Engineer: This site mixes charges at close quarters. Arg23, Lys54 and Arg71 are positive, Glu27, Glu58 and Glu76 are negative, and a strand around Val73 offers both backbone and a greasy side chain. How can one antibody satisfy all of that? The target is a TonB family protein from Bacteria, possibly one domain of it: MRGGLNNRGPAASGGSGKAARSREEIELIFDRNKGRIYSLYACALRDNAELQGKLVLEFTIAPSGEVTMCRVVSSELKDPDLERKIIALVRLFRFDPKDVDSVTTTKPIDFFPA

The binder is an Fv, numbered sequentially along each chain. Starting VH and VL: VH: QVQLQQSRAELARPGASVKMSCKASGYNFLNHAMQWVKQRPGQALEWIGYILPDEGHTKNNQKFKDKATLTADKSSSTAYMQLSSLTSDDSAVYYCARLLDALDYWGQGTTLTVSS VL: DIVLTQSPAILSVTPGDSVSLSCRASQSIDDELHWYQQRSHESPRLLITYASSLESGIPSRFSGNGSGTDFTLNINSVETEDFGMYFCQQGEGYPFTFGGGTKLEIK

Modelled complex:
């Protein structure tokens, strides 16, 4: 997992005139939940010790902070059950409610044994 | 080895449609989005959209929503892009590219020339 | 849409020179910036992901840095095979967008 990269505040949006939800906030929430994500990976490793690779998610965050869509757009994992569990977990993430536009973006996650 | 083999150059008249292909090999076609990119001489590359070959789900740049239609054939590991209502602005090289972190493998490009 | 502005448009150098290519984003894209090389008559080739991560098989004379809005691709001791076009691309938001490119040419 790439983890948090930059803890800056939200960037201004040019579209609707609302601030855009920042990449920094998105990275922070994924970083807070990395232990939960890696616990799913650890469980999957017990059934397949060779499991590794990149997983790229696409997801939508509503102004309410709810994740309203999450799907895989690229995967090296070859483990559909793990992917489904990660999707379900990400859909439970809660971002701070903000007066921002809905955002759809991607997040790569690297899975490799320590 | 990952390979994306694109169909040969196309000549078309204004108002026509063309359909170009991108055949994937060396990886699991169903596990990665296939992206499409337009390159006109002297201009920036433009992202057209992607298709998820397993589900058939697509996402297009709004600029190309009524221009480009993306499809895929699982059994042949081939992605397709159809361009409709062609104009001279559609003359370009079109690339397919595989998504991972970024666009890590690219086809060789298909040149489309639209002329009267 | 997020606009990426590359400068300079053309960079003329002698082999052995070290150079820096600039990419500037119209809004923060954190580290979601990727660099591609395109030699004459070839398709683009991925060099760097996430501003600074060098792709496998790319020579170590290439490096990248930056975050937020200002990004740099560095080529230490340019070799003759390095001449061509260089593009940045952002993956922060849809639609994905590319910079206009920098042409690296022999002086």
């Amino acid at each position: 997992m790439r983890g948090g990269l930059n803890n800056r505040g939200p960037a201004a949006s040019g579209g609707s005139g609302k601030a855009a939800r920042s990449r920094e906030e998105i990275e922070l929430i994924f970083d807070r939940n990395k232990g939960r994500i890696y616990s799913l990976y650890a469980c999957a490793l017990r059934d397949n010790a060779e499991l590794q690779g990149k997983l790229v998610l696409e997801f939508t965050i509503a102004p309410s902070g709810e994740v309203t869509m999450c799907r895989v757009v690229s995967s090296e994992l070859k483990d559909p059950d793990l992917e489904r569990k990660i999707i379900a977990l990400v859909r439970l993430f809660r971002f701070d409610p903000k007066d921002v536009d809905s955002v759809t973006t991607t997040k790569p996650i690297d899975f490799f044994p320590a | 080895q990952v390979q994306l083999q694109q169909s040969r150059a196309e000549l078309a008249r204004p108002g026509a449609s063309v359909k170009m292909s991108c055949k994937a090999s060396g990886y699991n076609f169903l596990n990665h989005a296939m992206q499409w990119v337009k390159q006109r001489p002297g201009q920036a590359l433009e992202w057209i959209g992607y298709i998820l070959p397993d589900e058939g789900h697509t996402k297009n740049n709004q600029k190309f929503k009524d221009k480009a239609t993306l499809t895929a054939d699982k059994s042949s590991s081939t992605a397709y892009m159809q361009l409709s209502s062609l104009t001279s602005d559609d003359s370009a090289v079109y690339y397919c590219a595989r998504l991972l972190d970024a666009l890590d493998y690219w086809g060789q490009g298909t040149t489309l020339t639209v002329s009267s | 849409d997020i606009v990426l502005t590359q400068s300079p448009a053309i960079l003329s150098v002698t082999p052995g020179d070290s150079v820096s290519l600039s990419c500037r984003a119209s809004q923060s894209i954190d580290d979601e910036l990727h660099w591609y090389q395109q030699r004459s008559h070839e398709s683009p080739r991925l060099l760097i992901t996430y501003a600074s991560s060098l792709e496998s098989g790319i020579p170590s004379r290439f490096s990248g840095n930056g975050s937020g809005t200002d990004f740099t691709l560095n080529i230490n001791s340019v070799e003759t095979e390095d001449f061509g076009m260089y593009f940045c691309q952002q993956g922060e938001g849809y639609p994905f967008t590319f910079g206009g490119g920098t042409k690296l040419e022999i002086k």

Analyst: Every structure and outcome we discuss is computed; none is measured. In the starting model, VH covers the strand: Asn31 and Ala33 pair backbone to backbone with target Ser75 and Val73. VL surrounds target Arg23 with Asp30, Glu32 and Glu92.

Engineer: The first variant puts tryptophan in place of Leu52 (CDR-H2) and glycine in place of Leu100 (CDR-H3) in VH, and serine in place of Asp30 (CDR-L1) in VL. How does it compare with the parent?

Analyst: It is predicted to bind far worse, so the parent stays. There, Leu52 packs against target Val73, Leu100 against Lys54 and Glu76, and VL Asp30 against Arg23. The variant has no reliable modelled placement, so its new contacts are unknown. One likely factor is that glycine has no side chain to replace leucine's packing.

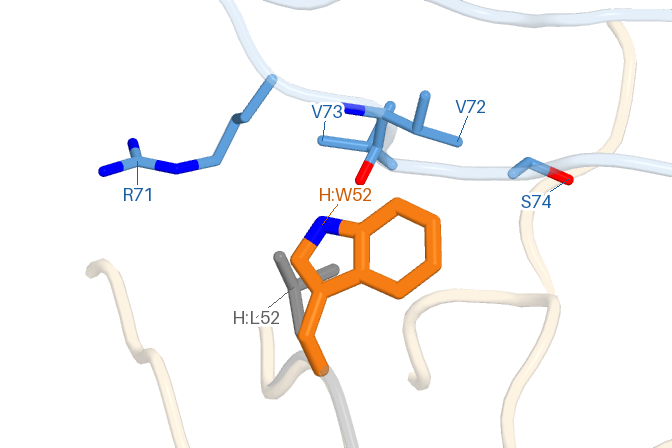
Tryptophan in place of VH Leu52, laid onto the parent's pose near target Arg71, Val72, Val73 and Ser74; old side chain gray, new one orange, target residues blue. Here and below, any dashes link polar atoms that lie close in one sampled model; the description keeps to bonds found in a majority of the models.

Engineer: What about leucine in place of VH Tyr50 (CDR-H2), with valine in place of Glu92 and leucine in place of Tyr94, both in CDR-L3?

Analyst: This variant is strongly disfavored by the calculation, and the parent is kept. Both tyrosines hydrogen-bond to target Glu58, while VL Glu92 forms a salt bridge with Arg23 and its backbone bonds to Thr105. The model gives no dependable view of the replacements. Valine carries no charge to answer Arg23, which probably hurts.

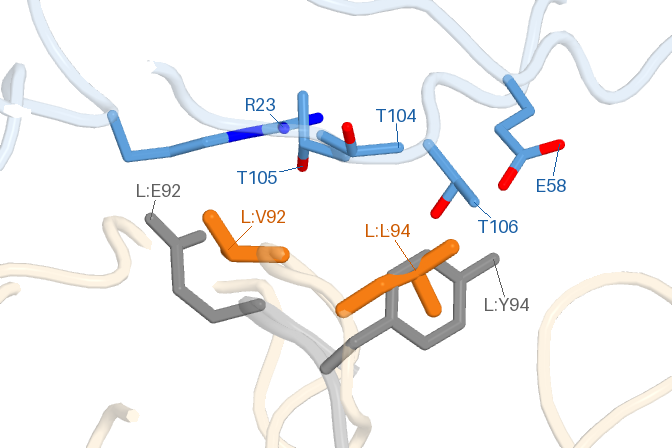
Leucine in place of VL Tyr94 and valine in place of VL Glu92, with target Arg23, Glu58, Thr104, Thr105 and Thr106.

Engineer: Next, isoleucine in place of VH Tyr50, glutamine in place of VH Leu100, and asparagine in place of VL Ser28 (CDR-L1)?

Analyst: It is predicted to bind much more weakly, and the parent stands. Tyr50 gives up its contact with target Glu58, and Leu100 its packing on Lys54 and Glu76; Ser28 has no steady contact to lose. Without a trustworthy pose for the variant, those contacts don't explain so large a drop.

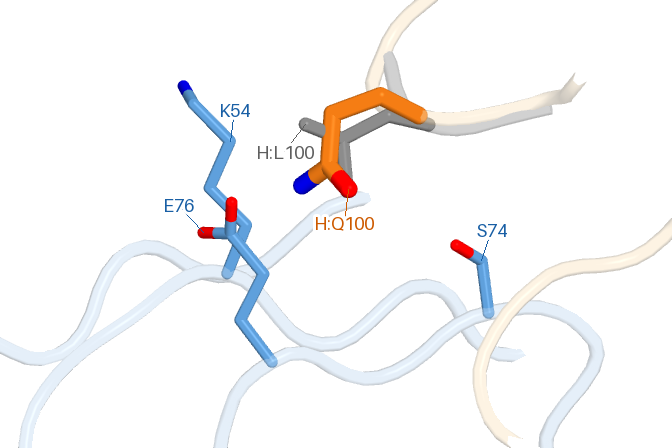
Glutamine in place of VH Leu100, laid onto the parent's pose, with target Lys54, Ser74 and Glu76.

Engineer: Now asparagine in place of VH His57 (CDR-H2), glutamate in place of VL Asp31 (CDR-L1), and alanine in place of VL Ser53 (CDR-L2)?

Analyst: Far worse, by prediction; the parent remains. His57 hydrogen-bonds to target Arg71 and packs on it, whereas the two VL residues only graze Arg2. The variant's own interface can't be placed with confidence. Asparagine is smaller than histidine and may cover Arg71 poorly.

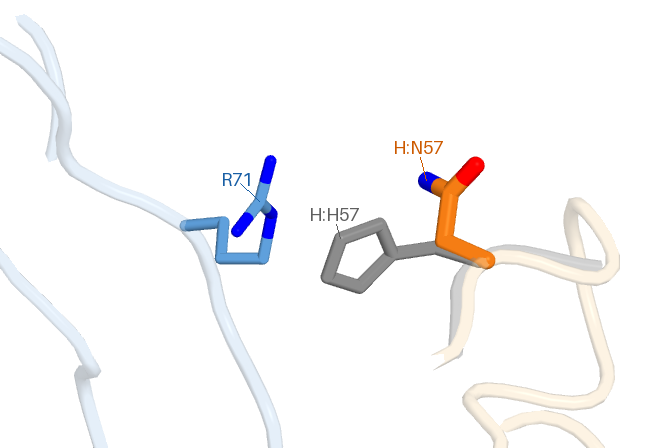
Asparagine in place of VH His57, laid onto the parent's pose, with target Arg71.

Engineer: And three VH mutations: threonine in place of Ala33 (CDR-H1), isoleucine in place of Leu52, and phenylalanine in place of His57?

Analyst: The calculation disfavors this one heavily too, and the parent doesn't change. Ala33 and Leu52 both pack on target Val73, and Ala33 also shares a backbone pairing with it. How the new residues sit is unresolved. Phenylalanine keeps an aromatic ring but can't hydrogen-bond to Arg71 through its side chain, a plausible part of the loss.

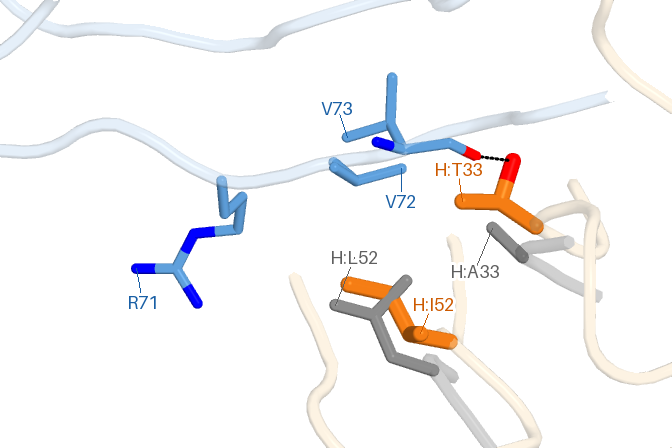
Threonine in place of VH Ala33 and isoleucine in place of VH Leu52, with target Arg71, Val72 and Val73.

Engineer: What if serine goes in place of VH Ala33, and tyrosine in place of VL Glu32 (CDR-L1)?

Analyst: This variant is favored by the calculation and becomes the parent. Ser33 keeps the backbone pairing with target Val73 and adds a side-chain hydrogen bond to that residue's backbone. Glu32 has a salt bridge with Arg23 but sits near Glu27, a like charge; Tyr32 hydrogen-bonds to both and packs on Arg23 and Pro108. Relief of that repulsion may help. VH Leu99 loses its packing on Val73, and the two mutations' shares can't be separated.

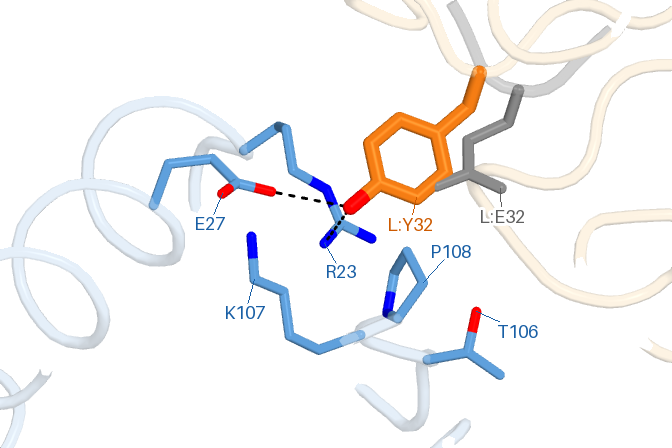
Tyrosine in place of VL Glu32, with target Arg23, Glu27, Thr106, Lys107 and Pro108.

Engineer: From that parent, leucine in place of VH Ser33, glycine in place of VH Tyr50, and lysine in place of VL Tyr32?

Analyst: It is predicted to bind far worse, so the parent holds. At stake are Ser33's bonds to the Val73 backbone, Tyr50's contact with Glu58, and Tyr32's contacts with Arg23, Glu27 and Pro108. No replacement has a dependable position. Lysine probably repels Arg23, since both are positive.

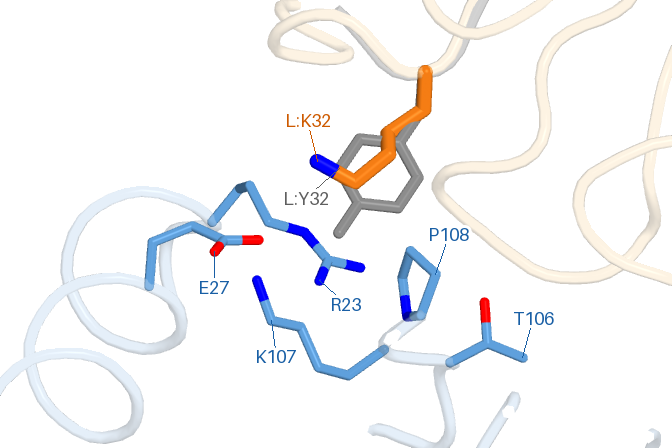
Lysine in place of VL Tyr32, laid onto the parent's pose, with target Arg23, Glu27, Thr106, Lys107 and Pro108.

Engineer: Then asparagine in place of VH Leu100 and proline in place of VH Asp101, both in CDR-H3, with alanine in place of VL Gly93 (CDR-L3)?

Analyst: This combination is predicted to bind better, and it replaces the parent. Leu100 only packs, on target Lys54 and Glu76; Asn100 hydrogen-bonds to Ser74 and Glu76 and still packs on Glu76. Asp101 has a salt bridge with Lys54 but lies near Asp110, another acid. Pro101 keeps only the packing on Lys54, and removing the like charge may compensate. Position 93 has no steady contact either way, while VH Leu99 regains Val73. No single mutation can claim the gain.

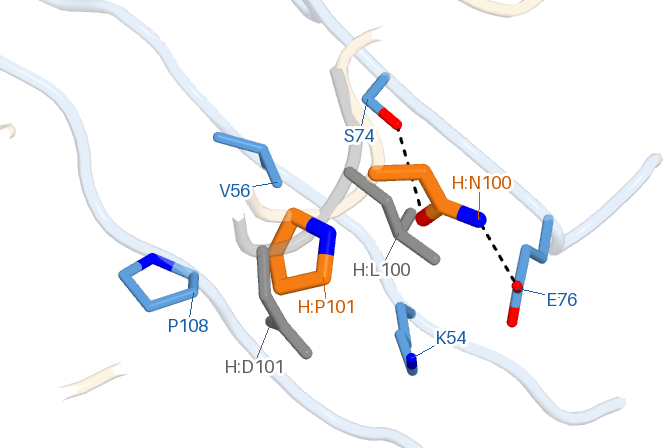
Asparagine in place of VH Leu100 and proline in place of VH Asp101, with target Lys54, Val56, Ser74, Glu76 and Pro108.

Engineer: How about lysine in place of VH Pro101, tryptophan in place of VL Tyr32, and arginine in place of VL Tyr50 (CDR-L2)?

Analyst: It is strongly disfavored by the calculation; the parent stays. Pro101 packs on target Lys54, VL Tyr50 on Pro108, and Tyr32 now also reaches the backbone of Thr106. The variant's arrangement is too uncertain to read. A lysine at 101 would put positive charge near Lys54, a likely penalty.

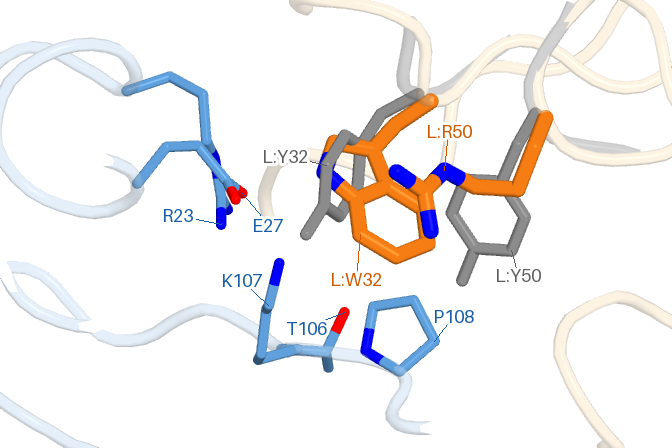
Tryptophan in place of VL Tyr32 and arginine in place of VL Tyr50, laid onto the parent's pose, with target Arg23, Glu27, Thr106, Lys107 and Pro108.

Engineer: And alanine in place of VH Asn100, glycine in place of VH Pro101, and tryptophan in place of VL Tyr94?

Analyst: Predicted binding is much weaker, and the parent is retained. Asn100 bonds to target Ser74 and Glu76, Pro101 packs on Lys54, and Tyr94 bonds to Glu58 while packing on it and Thr104. The new contacts can't be read reliably. Alanine's side chain can't hydrogen-bond as asparagine's does, which may contribute.

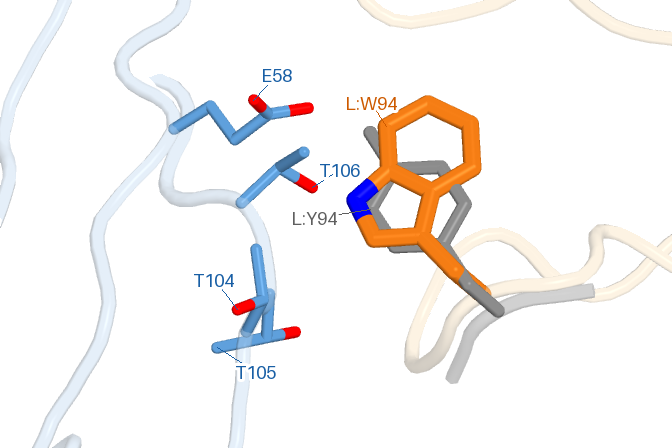
Tryptophan in place of VL Tyr94, laid onto the parent's pose, with target Glu58, Thr104, Thr105 and Thr106.

Engineer: Suppose two starting residues return: leucine in place of VH Asn100, and glutamate in place of VL Tyr32?

Analyst: The variant is predicted to bind far worse, and the parent is unchanged. It puts at risk Asn100's bonds to target Ser74 and Glu76, and Tyr32's contacts with Arg23, Glu27, Pro108 and the Thr106 backbone. Its pose is unreliable. Glutamate probably brings back the repulsion with Glu27, though the pair doesn't show which reversion costs more.

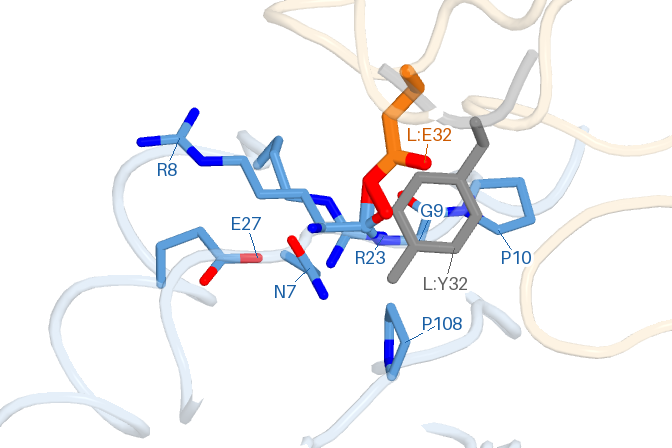
Glutamate in place of VL Tyr32, with target Asn7, Arg8, Gly9, Pro10, Arg23, Glu27 and Pro108.

Engineer: Aspartate in place of VH Asn31 (CDR-H1), with isoleucine in place of VL Asp30?

Analyst: Despite a readable pose, this is far worse by prediction, and the parent remains. Asp31 keeps its backbone pairing with target Ser75 and gains a salt bridge with Lys78. Ile30 still packs on Arg23, but VL Glu92 loses its salt bridge there. Weaker charge pairing around Arg23 may outweigh the new bridge.

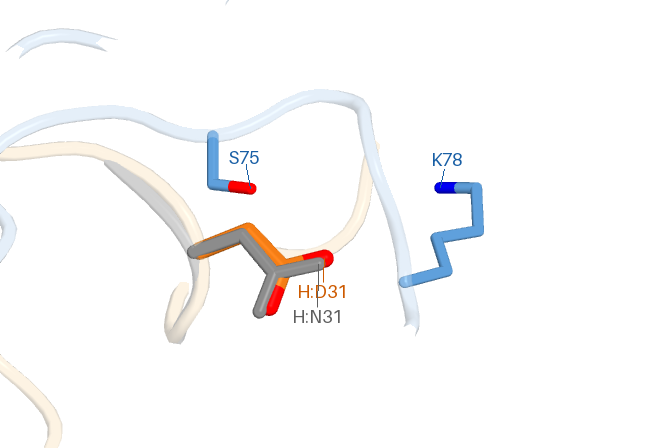
Aspartate in place of VH Asn31, with target Ser75 and Lys78.

Engineer: The same aspartate in place of VH Asn31, now with isoleucine in place of VH Leu99 (CDR-H3) and tyrosine in place of VL Asp30?

Analyst: The calculation disfavors it by a wide margin, leaving the parent in place. Leu99 packs on target Val73 and its backbone bonds to Ser74; Asp30 packs on Arg23, though near Glu27. Here the modelled interface is unclear. Tyrosine removes a negative charge beside Arg23, a possible cost.

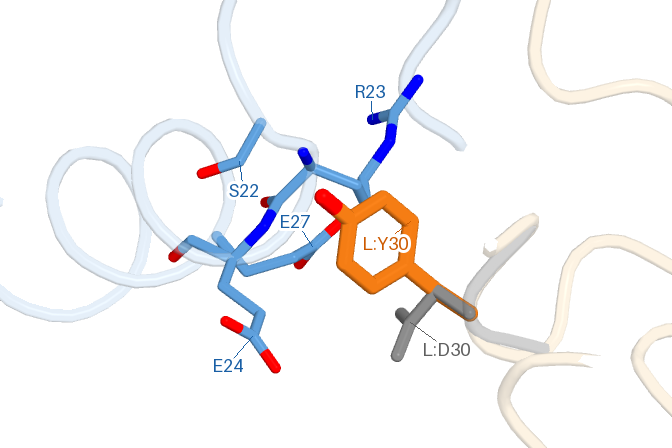
Tyrosine in place of VL Asp30, laid onto the parent's pose, with target Ser22, Arg23, Glu24 and Glu27.

Engineer: Three in VH: serine in place of Asn31, glutamate in place of Ser33, and tyrosine in place of Pro101?

Analyst: This is predicted to bind far worse; the parent persists. Asn31 and Ser33 hold the strand at target Ser75 and Val73, and Pro101 packs on Lys54. No firm contacts can be assigned to the newcomers. Glutamate is larger than serine and charged, so it may fit badly against Val73.

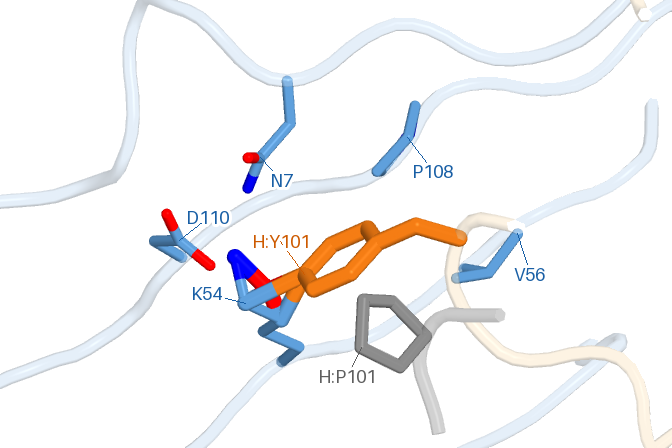
Tyrosine in place of VH Pro101, with target Asn7, Lys54, Val56, Pro108 and Asp110.

Engineer: Aspartate in place of VH His32 (CDR-H1), valine in place of VH Tyr50, and threonine in place of VL Glu92?

Analyst: Again the prediction is much weaker binding, and the parent stays. His32 hydrogen-bonds to target Ser74 and the Ser75 backbone, Tyr50 to Glu58, and Glu92 pairs with Arg23. The variant's geometry isn't trustworthy. Threonine is polar but uncharged, so losing the salt bridge probably matters.

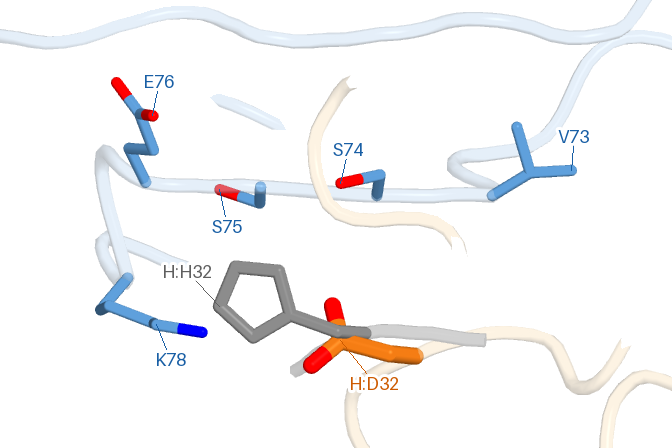
Aspartate in place of VH His32, with target Val73, Ser74, Ser75, Glu76 and Lys78.

Engineer: Tryptophan in place of VH Asn31, isoleucine in place of VH Leu99, and glutamine in place of VL Tyr32?

Analyst: Heavily disfavored by the calculation, so the parent is kept. The residues replaced contact target Ser75 (Asn31), Val73 and Ser74 (Leu99), and the Arg23, Glu27 and Pro108 cluster (Tyr32). What replaces those contacts is unclear. Glutamine can hydrogen-bond but lacks tyrosine's ring for packing, a plausible weakness.

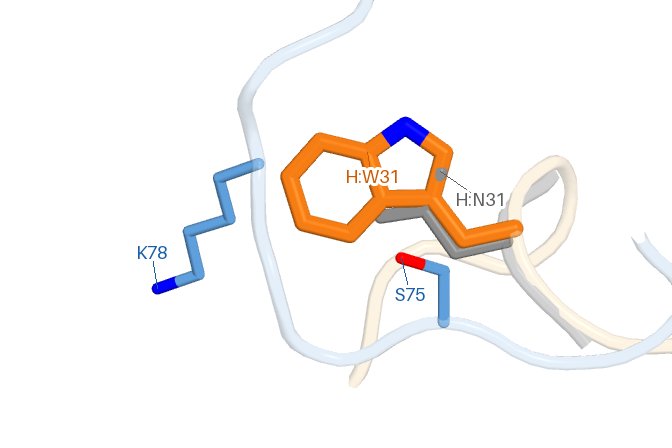
Tryptophan in place of VH Asn31, laid onto the parent's pose, with target Ser75 and Lys78.

Engineer: Proline in place of VH Ser33 and glycine in place of VL Glu92?

Analyst: It is predicted to bind far more weakly, and the parent survives. Ser33 bonds to target Val73 through backbone and side chain; Glu92 packs on Arg23 and bridges to it. The model offers no solid replacement contacts. Glycine leaves Arg23 without that acidic partner, which likely hurts.

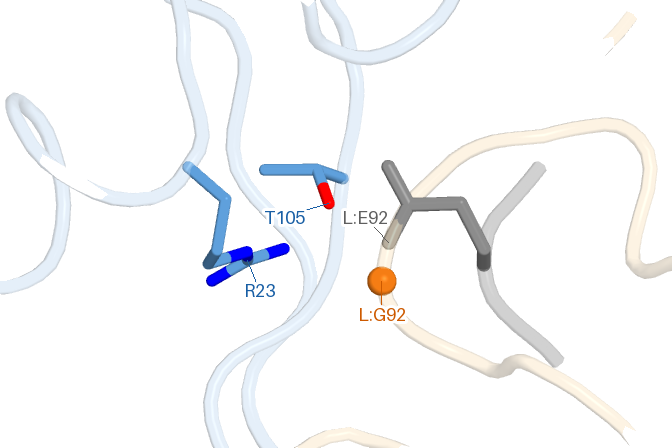
Glycine in place of VL Glu92, with target Arg23 and Thr105.

Engineer: Threonine in place of VH Tyr50, lysine in place of VH Asp54 (CDR-H2), and aspartate in place of VL Thr49 (framework)?

Analyst: This variant is favored by the calculation and becomes the parent. Thr50 gives up the contact with target Glu58 and makes no steady one. VH Lys54, replacing a residue without steady contact, comes only marginally near Glu83. VL Asp49, where threonine touches nothing steadily, packs on Arg2 and forms a salt bridge with it, a likely source of gain. VH Glu55 also gains a salt bridge with Arg71, and Leu99 packs on Ser74, while VL Tyr94 stops packing on Glu58. The three mutations' effects remain entangled.

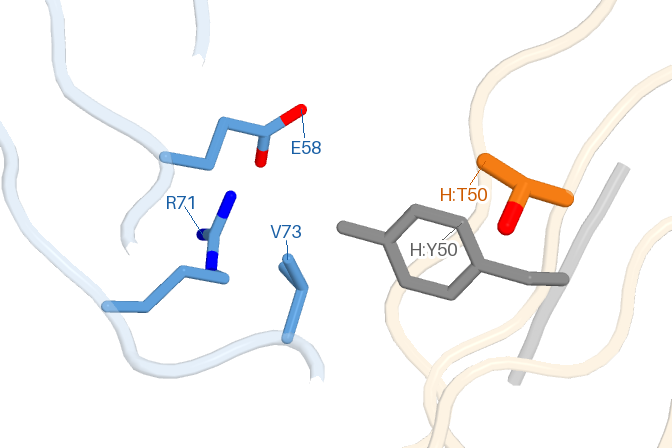
Threonine in place of VH Tyr50, with target Glu58, Arg71 and Val73.

Engineer: Which design stands at the end?

Analyst: That last variant is the overall best, predicted to bind far better than the start, with a confident modelled interface. Final VH and VL: VH: QVQLQQSRAELARPGASVKMSCKASGYNFLNHSMQWVKQRPGQALEWIGTILPKEGHTKNNQKFKDKATLTADKSSSTAYMQLSSLTSDDSAVYYCARLNPALDYWGQGTTLTVSS VL: DIVLTQSPAILSVTPGDSVSLSCRASQSIDDYLHWYQQRSHESPRLLIDYASSLESGIPSRFSGNGSGTDFTLNINSVETEDFGMYFCQQGEAYPFTFGGGTKLEIK

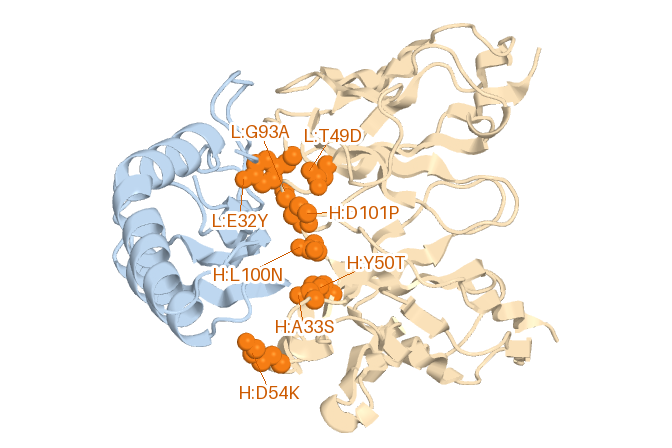
The whole final complex, target pale blue and binder pale orange, with side chains that differ from the start as orange spheres.

Engineer: So what does this target want from a binder?

Analyst: The predictions favor acids around the target's arginines. VL Glu92 pairs with Arg23, and every variant replacing it, or neighboring Asp30, scores far worse; VL Asp49 answers Arg2. At VL 32, tyrosine is preferred: it serves Arg23 and Glu27 together, and variants with glutamate, lysine, tryptophan or glutamine there all fall back. VL Tyr94 is worth keeping for its hydrogen bond to Glu58.

On VH, the predictions favor keeping Asn31 and a small Ser33 paired with the strand, His32 on Ser74 and Ser75, and Leu52 and Leu99 against Val73. His57 suits Arg71 by both packing and hydrogen bonding. In CDR-H3, Asn100 serves Ser74 and Glu76, and Pro101 packs on Lys54. Position 50 is less clear: threonine appears in a favored variant without steady contact, yet leucine, isoleucine, glycine and valine appear in disfavored ones.

What to avoid is positive charge beside Arg23 or Lys54, acid crowding Glu27, and the loss of Arg23's acidic partners. All of this keeps some doubt, because every variant combines mutations and most of the disfavored ones have no reliable pose.